# Reading a minibinder interface on a rubrerythrin domain

The binder covers a largely helical surface of a bacterial rubrerythrin diiron-binding domain-containing protein. Two separate stretches of the target chain meet there, mixing hydrophobic side chains with acidic ones. The binder, a 63-residue miniprotein, faces them with its first two helices and nearby loops.

Target sequence: MDIYEFAMQMEKDGENYYRDLAQKVDNKGLKNILSFLADAEVKHHDILKKMKDNEKTQLSETKILSDVKNVFEKMKEENDTSGADTSQIELYKDALEIEKKNHEFFLEKAEEVEDQAQKEILLKLADEEESHCTILENIINFVSQPDSWLEDAEWYHLEGN

Starting binder: ESYLQLLIRILRRIGSPSAIESAFWRSEAYLEEVADRDDPEARRIRREAEELARLAEEIRAAQ

Predicted starting complex, target first:
Amino acid sequence: MDIYEFAMQMEKDGENYYRDLAQKVDNKGLKNILSFLADAEVKHHDILKKMKDNEKTQLSETKILSDVKNVFEKMKEENDTSGADTSQIELYKDALEIEKKNHEFFLEKAEEVEDQAQKEILLKLADEEESHCTILENIINFVSQPDSWLEDAEWYHLEGN
Amino acid sequence: ESYLQLLIRILRRIGSPSAIESAFWRSEAYLEEVADRDDPEARRIRREAEELARLAEEIRAAQ
């Protein structure tokens, strides 16, 4: 199996997992964040398919970090701590491990490909998987200590720029 | 922890239809990847891939 088919399935696994989590979560803000993550995995899948088919493609600038920050800011404005359930922490940690594996995979494959354009796209994909890790870490912090986290007014590494 | 071990853990927590499908596809892909190898890592991957497929079948059959 070539690396692009393997990577496309990894992104599909991630999308499906985020969709499953969004159905289990009882918080509109968290549902939105999980949906953003799922949509990002679809974007990655489509880019990998174009790379496999030797079609010109590029990874456009993403707004996911700023979108997630806006969701948390709205949750703070509404004092919304609904659905913060410590029993779900392990589900988010599993998602974080998926993203770490994806990140490692893209870095490894970027070292293996000789095409500079493909190498650059793979490195950008790795950067986006790291952003997904950051988002998940903020979710874990929220569900662990929701009132304290929202009152802090700082979101760890969710700066858009 | 390997990606296969992670998939096994996830499948046990959330045995959705999509997770079951992914588990079968992943098991087949990993078995093909190590088909011509017999080193300790290949044997570990084979065991884990077979466990993943067996678990996916058990969950599917229970639904």
């Amino acid at each position: 199996m070539d690396i692009y088919e393997f990577a496309m399935q990894m992104e599909k696994d991630g999308e499906n997992y985020y969709r499953d989590l969004a159905q289990k979560v009882d918080n509109k803000g968290l549902k939105n964040i999980l949906s953003f993550l799922a949509d990002a995995e679809v974007k990655h899948h489509d880019i990998l398919k174009k790379m496999k088919d030797n079609e010109k493609t590029q990874l456009s600038e993403t707004k996911i970090l700023s979108d997630v920050k806006n969701v948390f800011e709205k949750m703070k404005e509404e004092n919304d701590t609904s659905g913060a359930d410590t029993s779900q922490i392990e589900l988010y940690k599993d998602a974080l491990e998926i993203e770490k594996k994806n990140h490692e995979f893209f870095l490894e494959k970027a070292e293996e490909v000789e095409d500079q354009a493909q190498k650059e796209i793979l490195l950008k994909l790795a950067d986006e998987e790291e952003s997904h890790c950051t988002i998940l870490e903020n979710i874990i912090n929220f569900v662990s200590q929701p009132d304290s986290w929202l009152e802090d007014a700082e979101w760890y590494h969710l700066e858009g720029n | 922890e390997s990606y296969l071990q992670l998939l096994i853990r996830i499948l046990r927590r959330i045995g959705s239809p999509s997770a079951i499908e992914s588990a079968f596809w992943r098991s087949e892909a990993y078995l093909e990847e190590v088909a011509d190898r017999d080193d300790p890592e290949a044997r570990r991957i084979r065991r884990e891939a077979e466990e993943l497929a067996r678990l996916a079948e058990e969950i599917r059959a229970a639904q």

All structures and binding effects described here are computational predictions, not measurements. Each design is made from the working design, the best so far, and compared with it. Its edits are carried forward only if it is favored. Edits always name binder residues.

## The first helix and the chain's start

What does R13M do in the binder's first helix?

Prediction: The calculation disfavors it. Binder R13 packs against target L91 and forms a salt bridge with target D94. Methionine can offer packing but no charge, which may be the problem. The variant has no reliable pose, so its contacts are unknown.

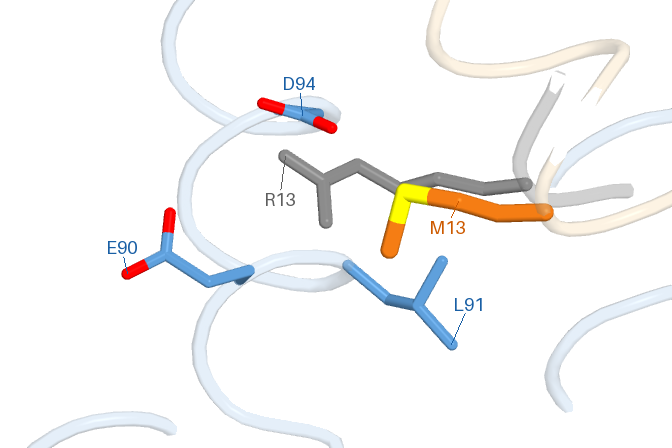
R13M beside target E90, L91 and D94, with the old side chain gray, the new one orange and target residues blue. Dashes in these pictures mark polar contacts in a single prediction; some don't hold up in repeat predictions, and the text doesn't count them.

How does E1Y, at the start of the binder chain, fare?

Prediction: It is disfavored. Binder E1 makes a backbone hydrogen bond to target K101 but lies near the like-charged target E97. Removing that repulsion might seem helpful, yet the variant cannot be placed with confidence, and the contacts do not explain why.

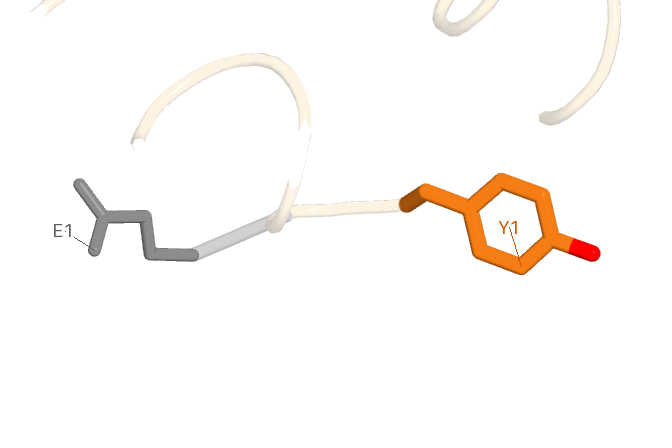
E1Y laid onto the earlier design's pose, with no target residue close enough to be drawn.

What follows from R9S in the first helix?

Prediction: This edit is disfavored by the calculation. Binder R9 forms a salt bridge with target D94, which a short, neutral serine cannot reproduce. That loss is a plausible cause, though no dependable pose emerges to confirm it.

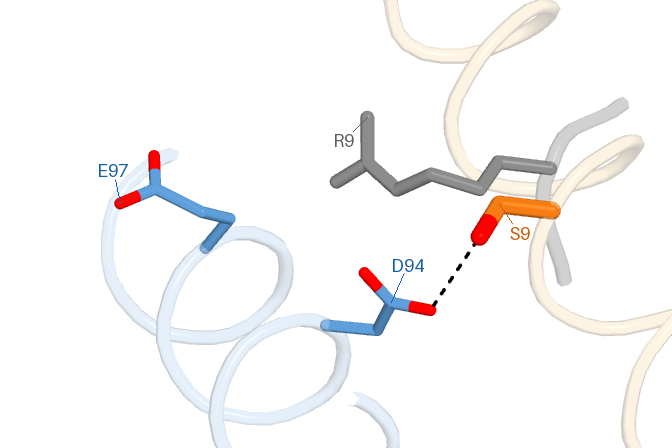
R9S with target D94 and E97.

## Across both helices

What happens when R13Y and A29Q are combined?

Prediction: The pair is disfavored, and its pose is uncertain. Tyrosine removes the charge that binder R13 offers target D94, while glutamine puts a longer, polar group where binder A29 rests on target M1. Either could be responsible. The starting binder remains the working design.

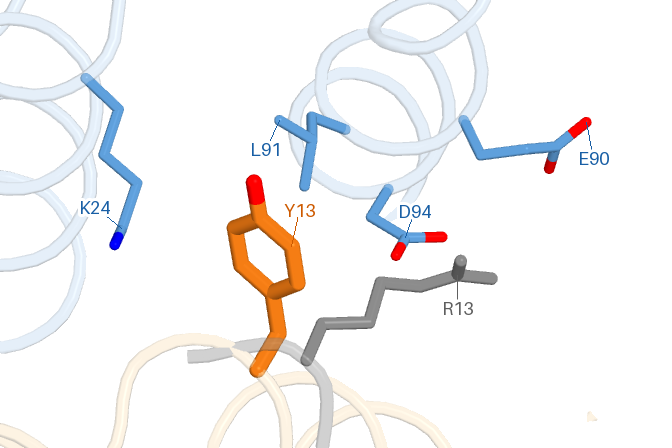
R13Y with target K24, E90, L91 and D94.

How do W25F and R26Y perform in the second helix?

Prediction: The calculation favors them, and both enter the working design. Binder F25 keeps tryptophan's packing on target M1 and Q9 and adds target F6. Binder R26 packed on target Q9 and M10 and formed a salt bridge with D13; Y26 packs on target F6 and Q9 and hydrogen-bonds to D13 and the M10 backbone.

Elsewhere, binder Y3 trades its bond to target D13 for contacts with F6 and N102, binder R9 loses its salt bridge, and binder R13 leaves target L91. Gathering rings around target F6 may outweigh these losses, but neither edit can be credited alone.

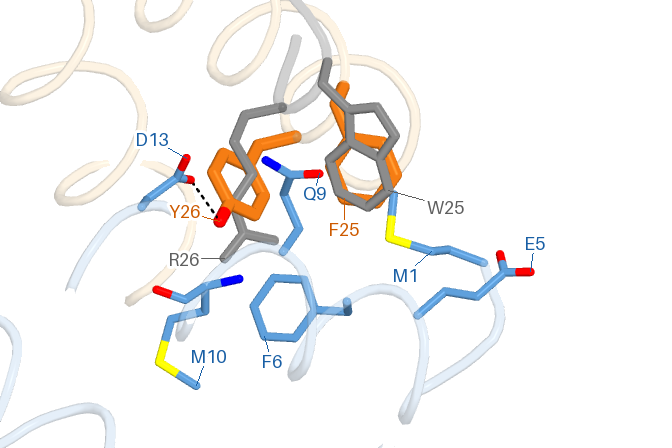
W25F and R26Y with target M1, E5, F6, Q9, M10 and D13.

What is the effect of L7F, L11Y, A29P and E32D together?

Prediction: They are strongly disfavored. Beforehand, binder L7 packs on target F6 and I98, and binder L11 grazes target D13. Binder A29 rests on target M1, whose backbone hydrogen-bonds to binder E32. Larger rings could crowd the interface, proline could disrupt the second helix, and aspartate has less reach. With no trustworthy pose, these remain possibilities.

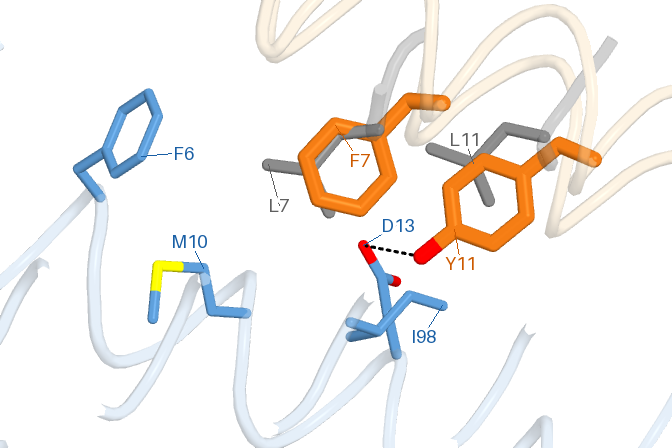
L7F and L11Y with target F6, M10, D13 and I98.

## The second helix and target F6

Does Y30F, the removal of a hydroxyl, matter?

Prediction: It is favored by the calculation and joins the working design. Binder Y30 has no lasting target contact at this stage, whereas F30 packs on target F6. A wholly nonpolar ring probably settles more readily there. Binder A29 also reaches target F6, binder R9 regains target D94, and binder Y3 exchanges target M10 and N102 for I98.

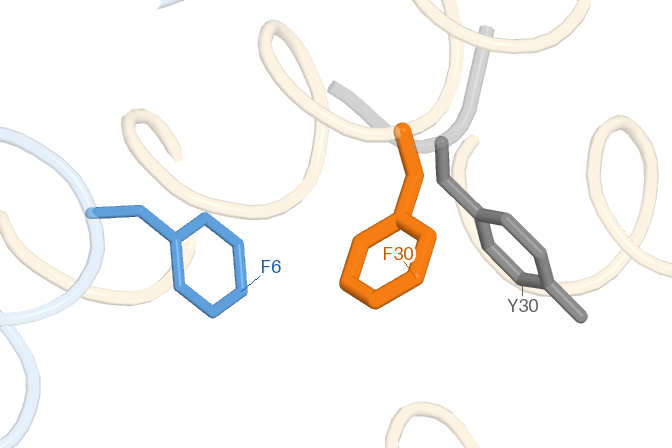
Y30F with target F6.

How does the binder respond to F25H with E32N?

Prediction: The calculation strongly disfavors the pair. Binder F25 packs on target M1, F6 and Q9, but the smaller, more polar histidine retains only M1. Binder N32 loses glutamate's hydrogen bond to the target M1 backbone, and binder A29 slips off target F6. Both edits shed contacts, so either may contribute.

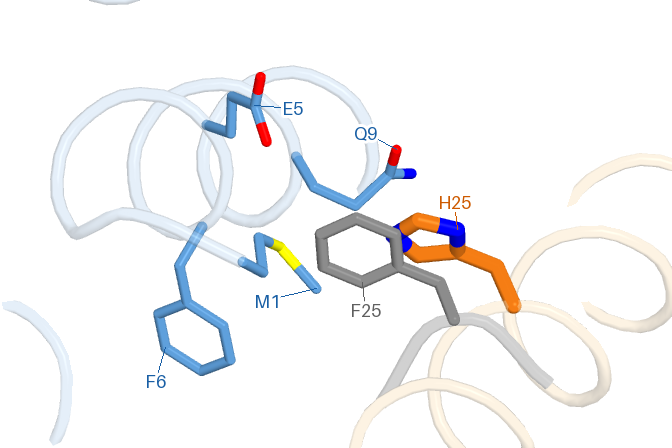
F25H with target M1, E5, F6 and Q9.

What about F25M alone?

Prediction: It is strongly disfavored. Binder M25 keeps target Q9 but loses M1 and F6. Binder A29 also leaves target F6, and binder Y3 leaves target I98. New contacts from binder R13 to target E90 and binder S22 to target Q9 do not compensate. Since methionine is hydrophobic too, the position seems to need a broad, flat ring.

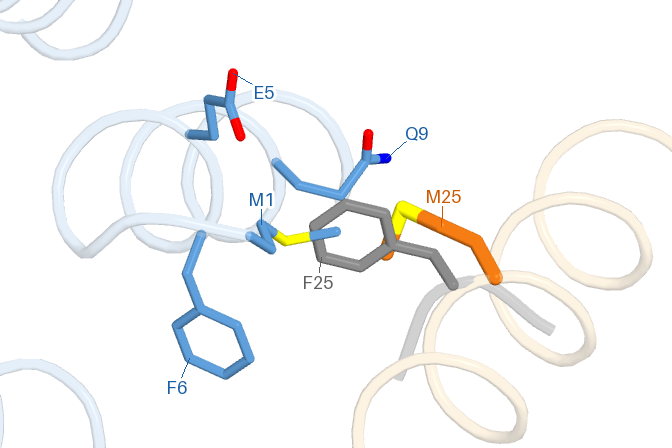
F25M with target M1, E5, F6 and Q9.

## The first helix and its neighboring loop

What does Y3F do near the start of the first helix?

Prediction: The calculation favors it, so F3 is carried forward. Binder Y3 packs on target F6, I98 and K101, while F3 holds only K101 in this model. The contacts do not explain the gain. One possibility is that the hydroxyl is costly to bury in these largely nonpolar surroundings.

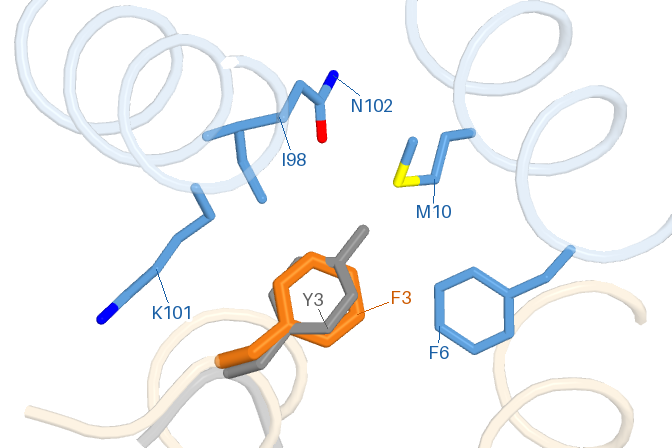
Y3F with target F6, M10, I98, K101 and N102.

How does L7R fare on its own?

Prediction: It is strongly disfavored. Binder L7 only brushes target I98, whereas R7 packs on target M10 and I98, forms a salt bridge with D13 and hydrogen-bonds to N102. Binder F3 and L4 gain packing too.

However, binder E1 loses its bond to target K101 and nears the like-charged E97, binder R9 loses target D94, and binder Y26 loses packing on target M10. In this setting, accommodating arginine appears to disturb the rest of the interface.

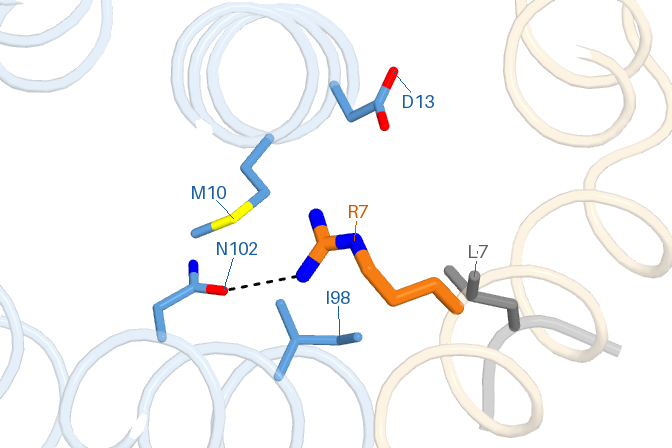
L7R with target M10, D13, I98 and N102.

What if L7R comes with I10V, S16N and P40E?

Prediction: This combination is favored, and all four edits pass into the working design. Binder R7 now replaces leucine's faint contact with just the salt bridge to target D13. Binder V10 keeps isoleucine's packing on target D94 and I98 and adds Y17. Binder positions 16, in a loop, and 40, in the third helix, have no steady contact before or after. The smaller valine may let arginine fit differently, but no design isolates that effect.

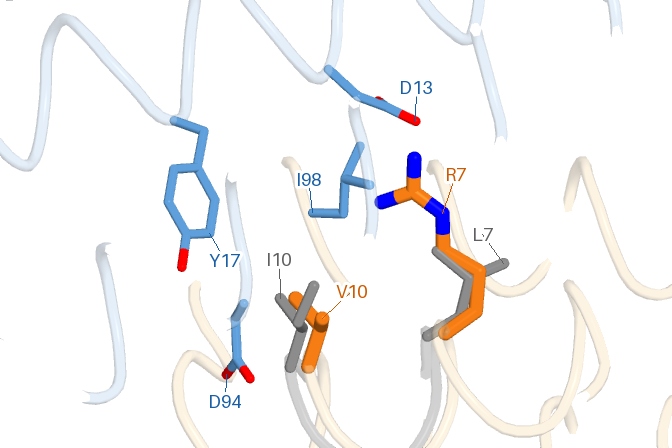
L7R and I10V with target D13, Y17, D94 and I98.

## Both helices and the loop between them

What comes of R7W, R9P, I14T and F25M?

Prediction: The calculation strongly disfavors the set. Binder W7 packs on target D13 without arginine's charge pairing. Binder P9 gives up the salt bridge to target D94 and may distort its helix. In the loop, binder T14 keeps target Y17 but loses L91. Binder M25 swaps target F6 for M1, echoing an edit already costly alone. The blame cannot be apportioned.

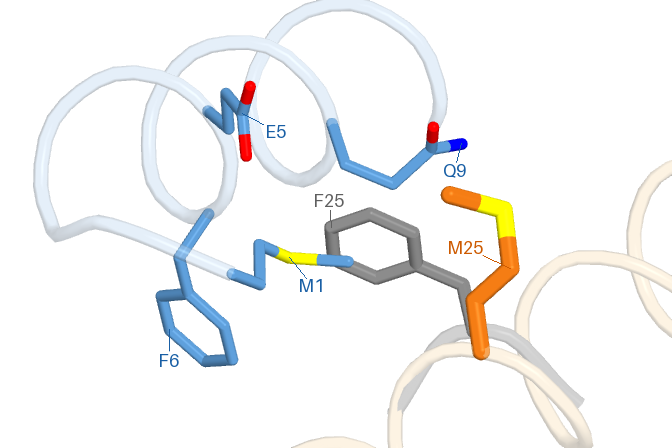
F25M with target M1, E5, F6 and Q9.

How do I14G, I20L, S22E and A29F fare together?

Prediction: They are strongly disfavored. Glycine removes binder I14's packing on target Y17 and L91. Binder S22 hydrogen-bonds to target D13, but E22 presses a negative charge against that acid. Both are plausible penalties. Binder position 20 stays without a steady contact, and binder F29 touches target M1 and F6 as alanine does.

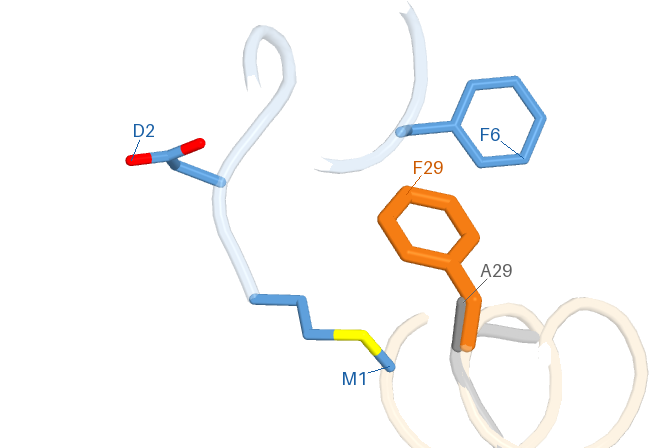
A29F with target M1, D2 and F6.

What is the result of R7L, I14V, F25W and F30Y?

Prediction: The calculation is about neutral, so the working design stays. Binder L7 loses the salt bridge to target D13, and binder V14 only skims target Y17, D20, K24 and L91. Binder W25 keeps target F6 and Q9 and adds E5, while binder Y30 still packs on F6. Binder E33 gains a bond to the target M1 backbone, though binder Y26 and A29 lose some packing. Gains and losses may cancel, with the aromatic cluster preserved.

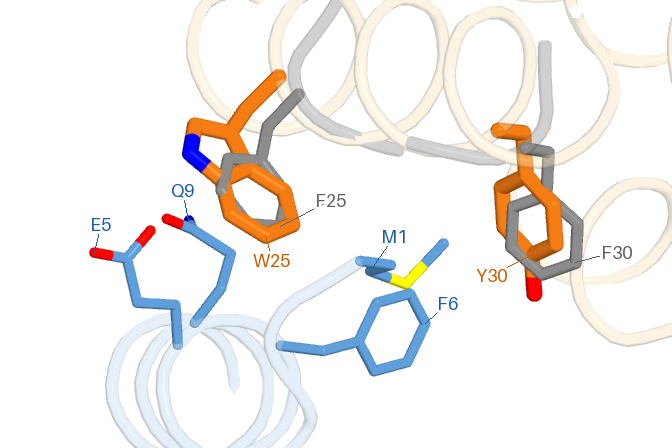
F25W and F30Y with target M1, E5, F6 and Q9.

What does A29L do in the second helix?

Prediction: It is strongly disfavored by the calculation. Leucine touches target M1 and F6 just as alanine does, but distant contacts shift. Binder R7 loses target D13, binder I14 loses target L91, and binder Y26 loses packing on target M10, despite new packing by binder F3, L4 and L6. The extra bulk probably displaces the binder.

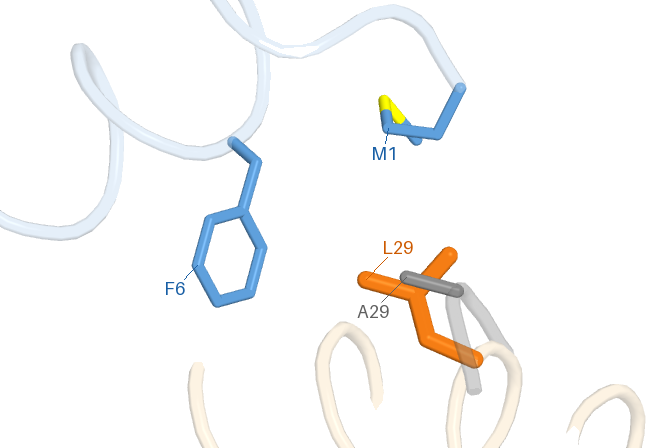
A29L with target M1 and F6.

## What the target wants

The best design carries Y3F, L7R, I10V, S16N, W25F, R26Y, Y30F and P40E. The calculation strongly favors it over the start and models its interface with confidence.

Best binder: ESFLQLRIRVLRRIGNPSAIESAFFYSEAFLEEVADRDDEEARRIRREAEELARLAEEIRAAQ

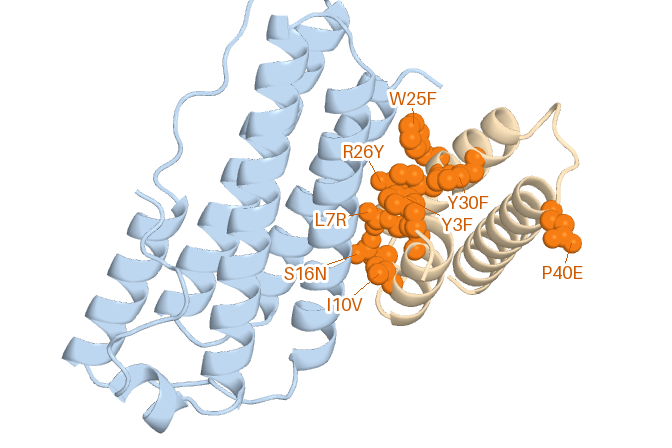
The whole final complex, with the target pale blue, the binder pale orange and side chains that differ from the start as orange spheres.

The predictions favor an aromatic cluster around target F6, built from binder F3, F25, Y26 and F30, with a small alanine at binder position 29. Tryptophan appears tolerable at binder position 25, and Y26 adds hydrogen bonds to target D13 and the M10 backbone. Binder L6, V10 and I14 supply nonpolar packing along target I98, Y17 and L91.

The target's acids are best met, in these models, by positive charges or hydrogen-bond donors: binder R9 and R13 at target D94, and binder S22 and R7 at target D13. R7 is favored only alongside its companion edits.

The predictions argue against removing the arginines at binder positions 9 and 13, or placing tyrosine at 1, methionine at 25 or leucine at 29. With less certainty, since these changes came in groups, they also discourage prolines in the contact helices, glycine or threonine at binder position 14, and an acid facing target D13.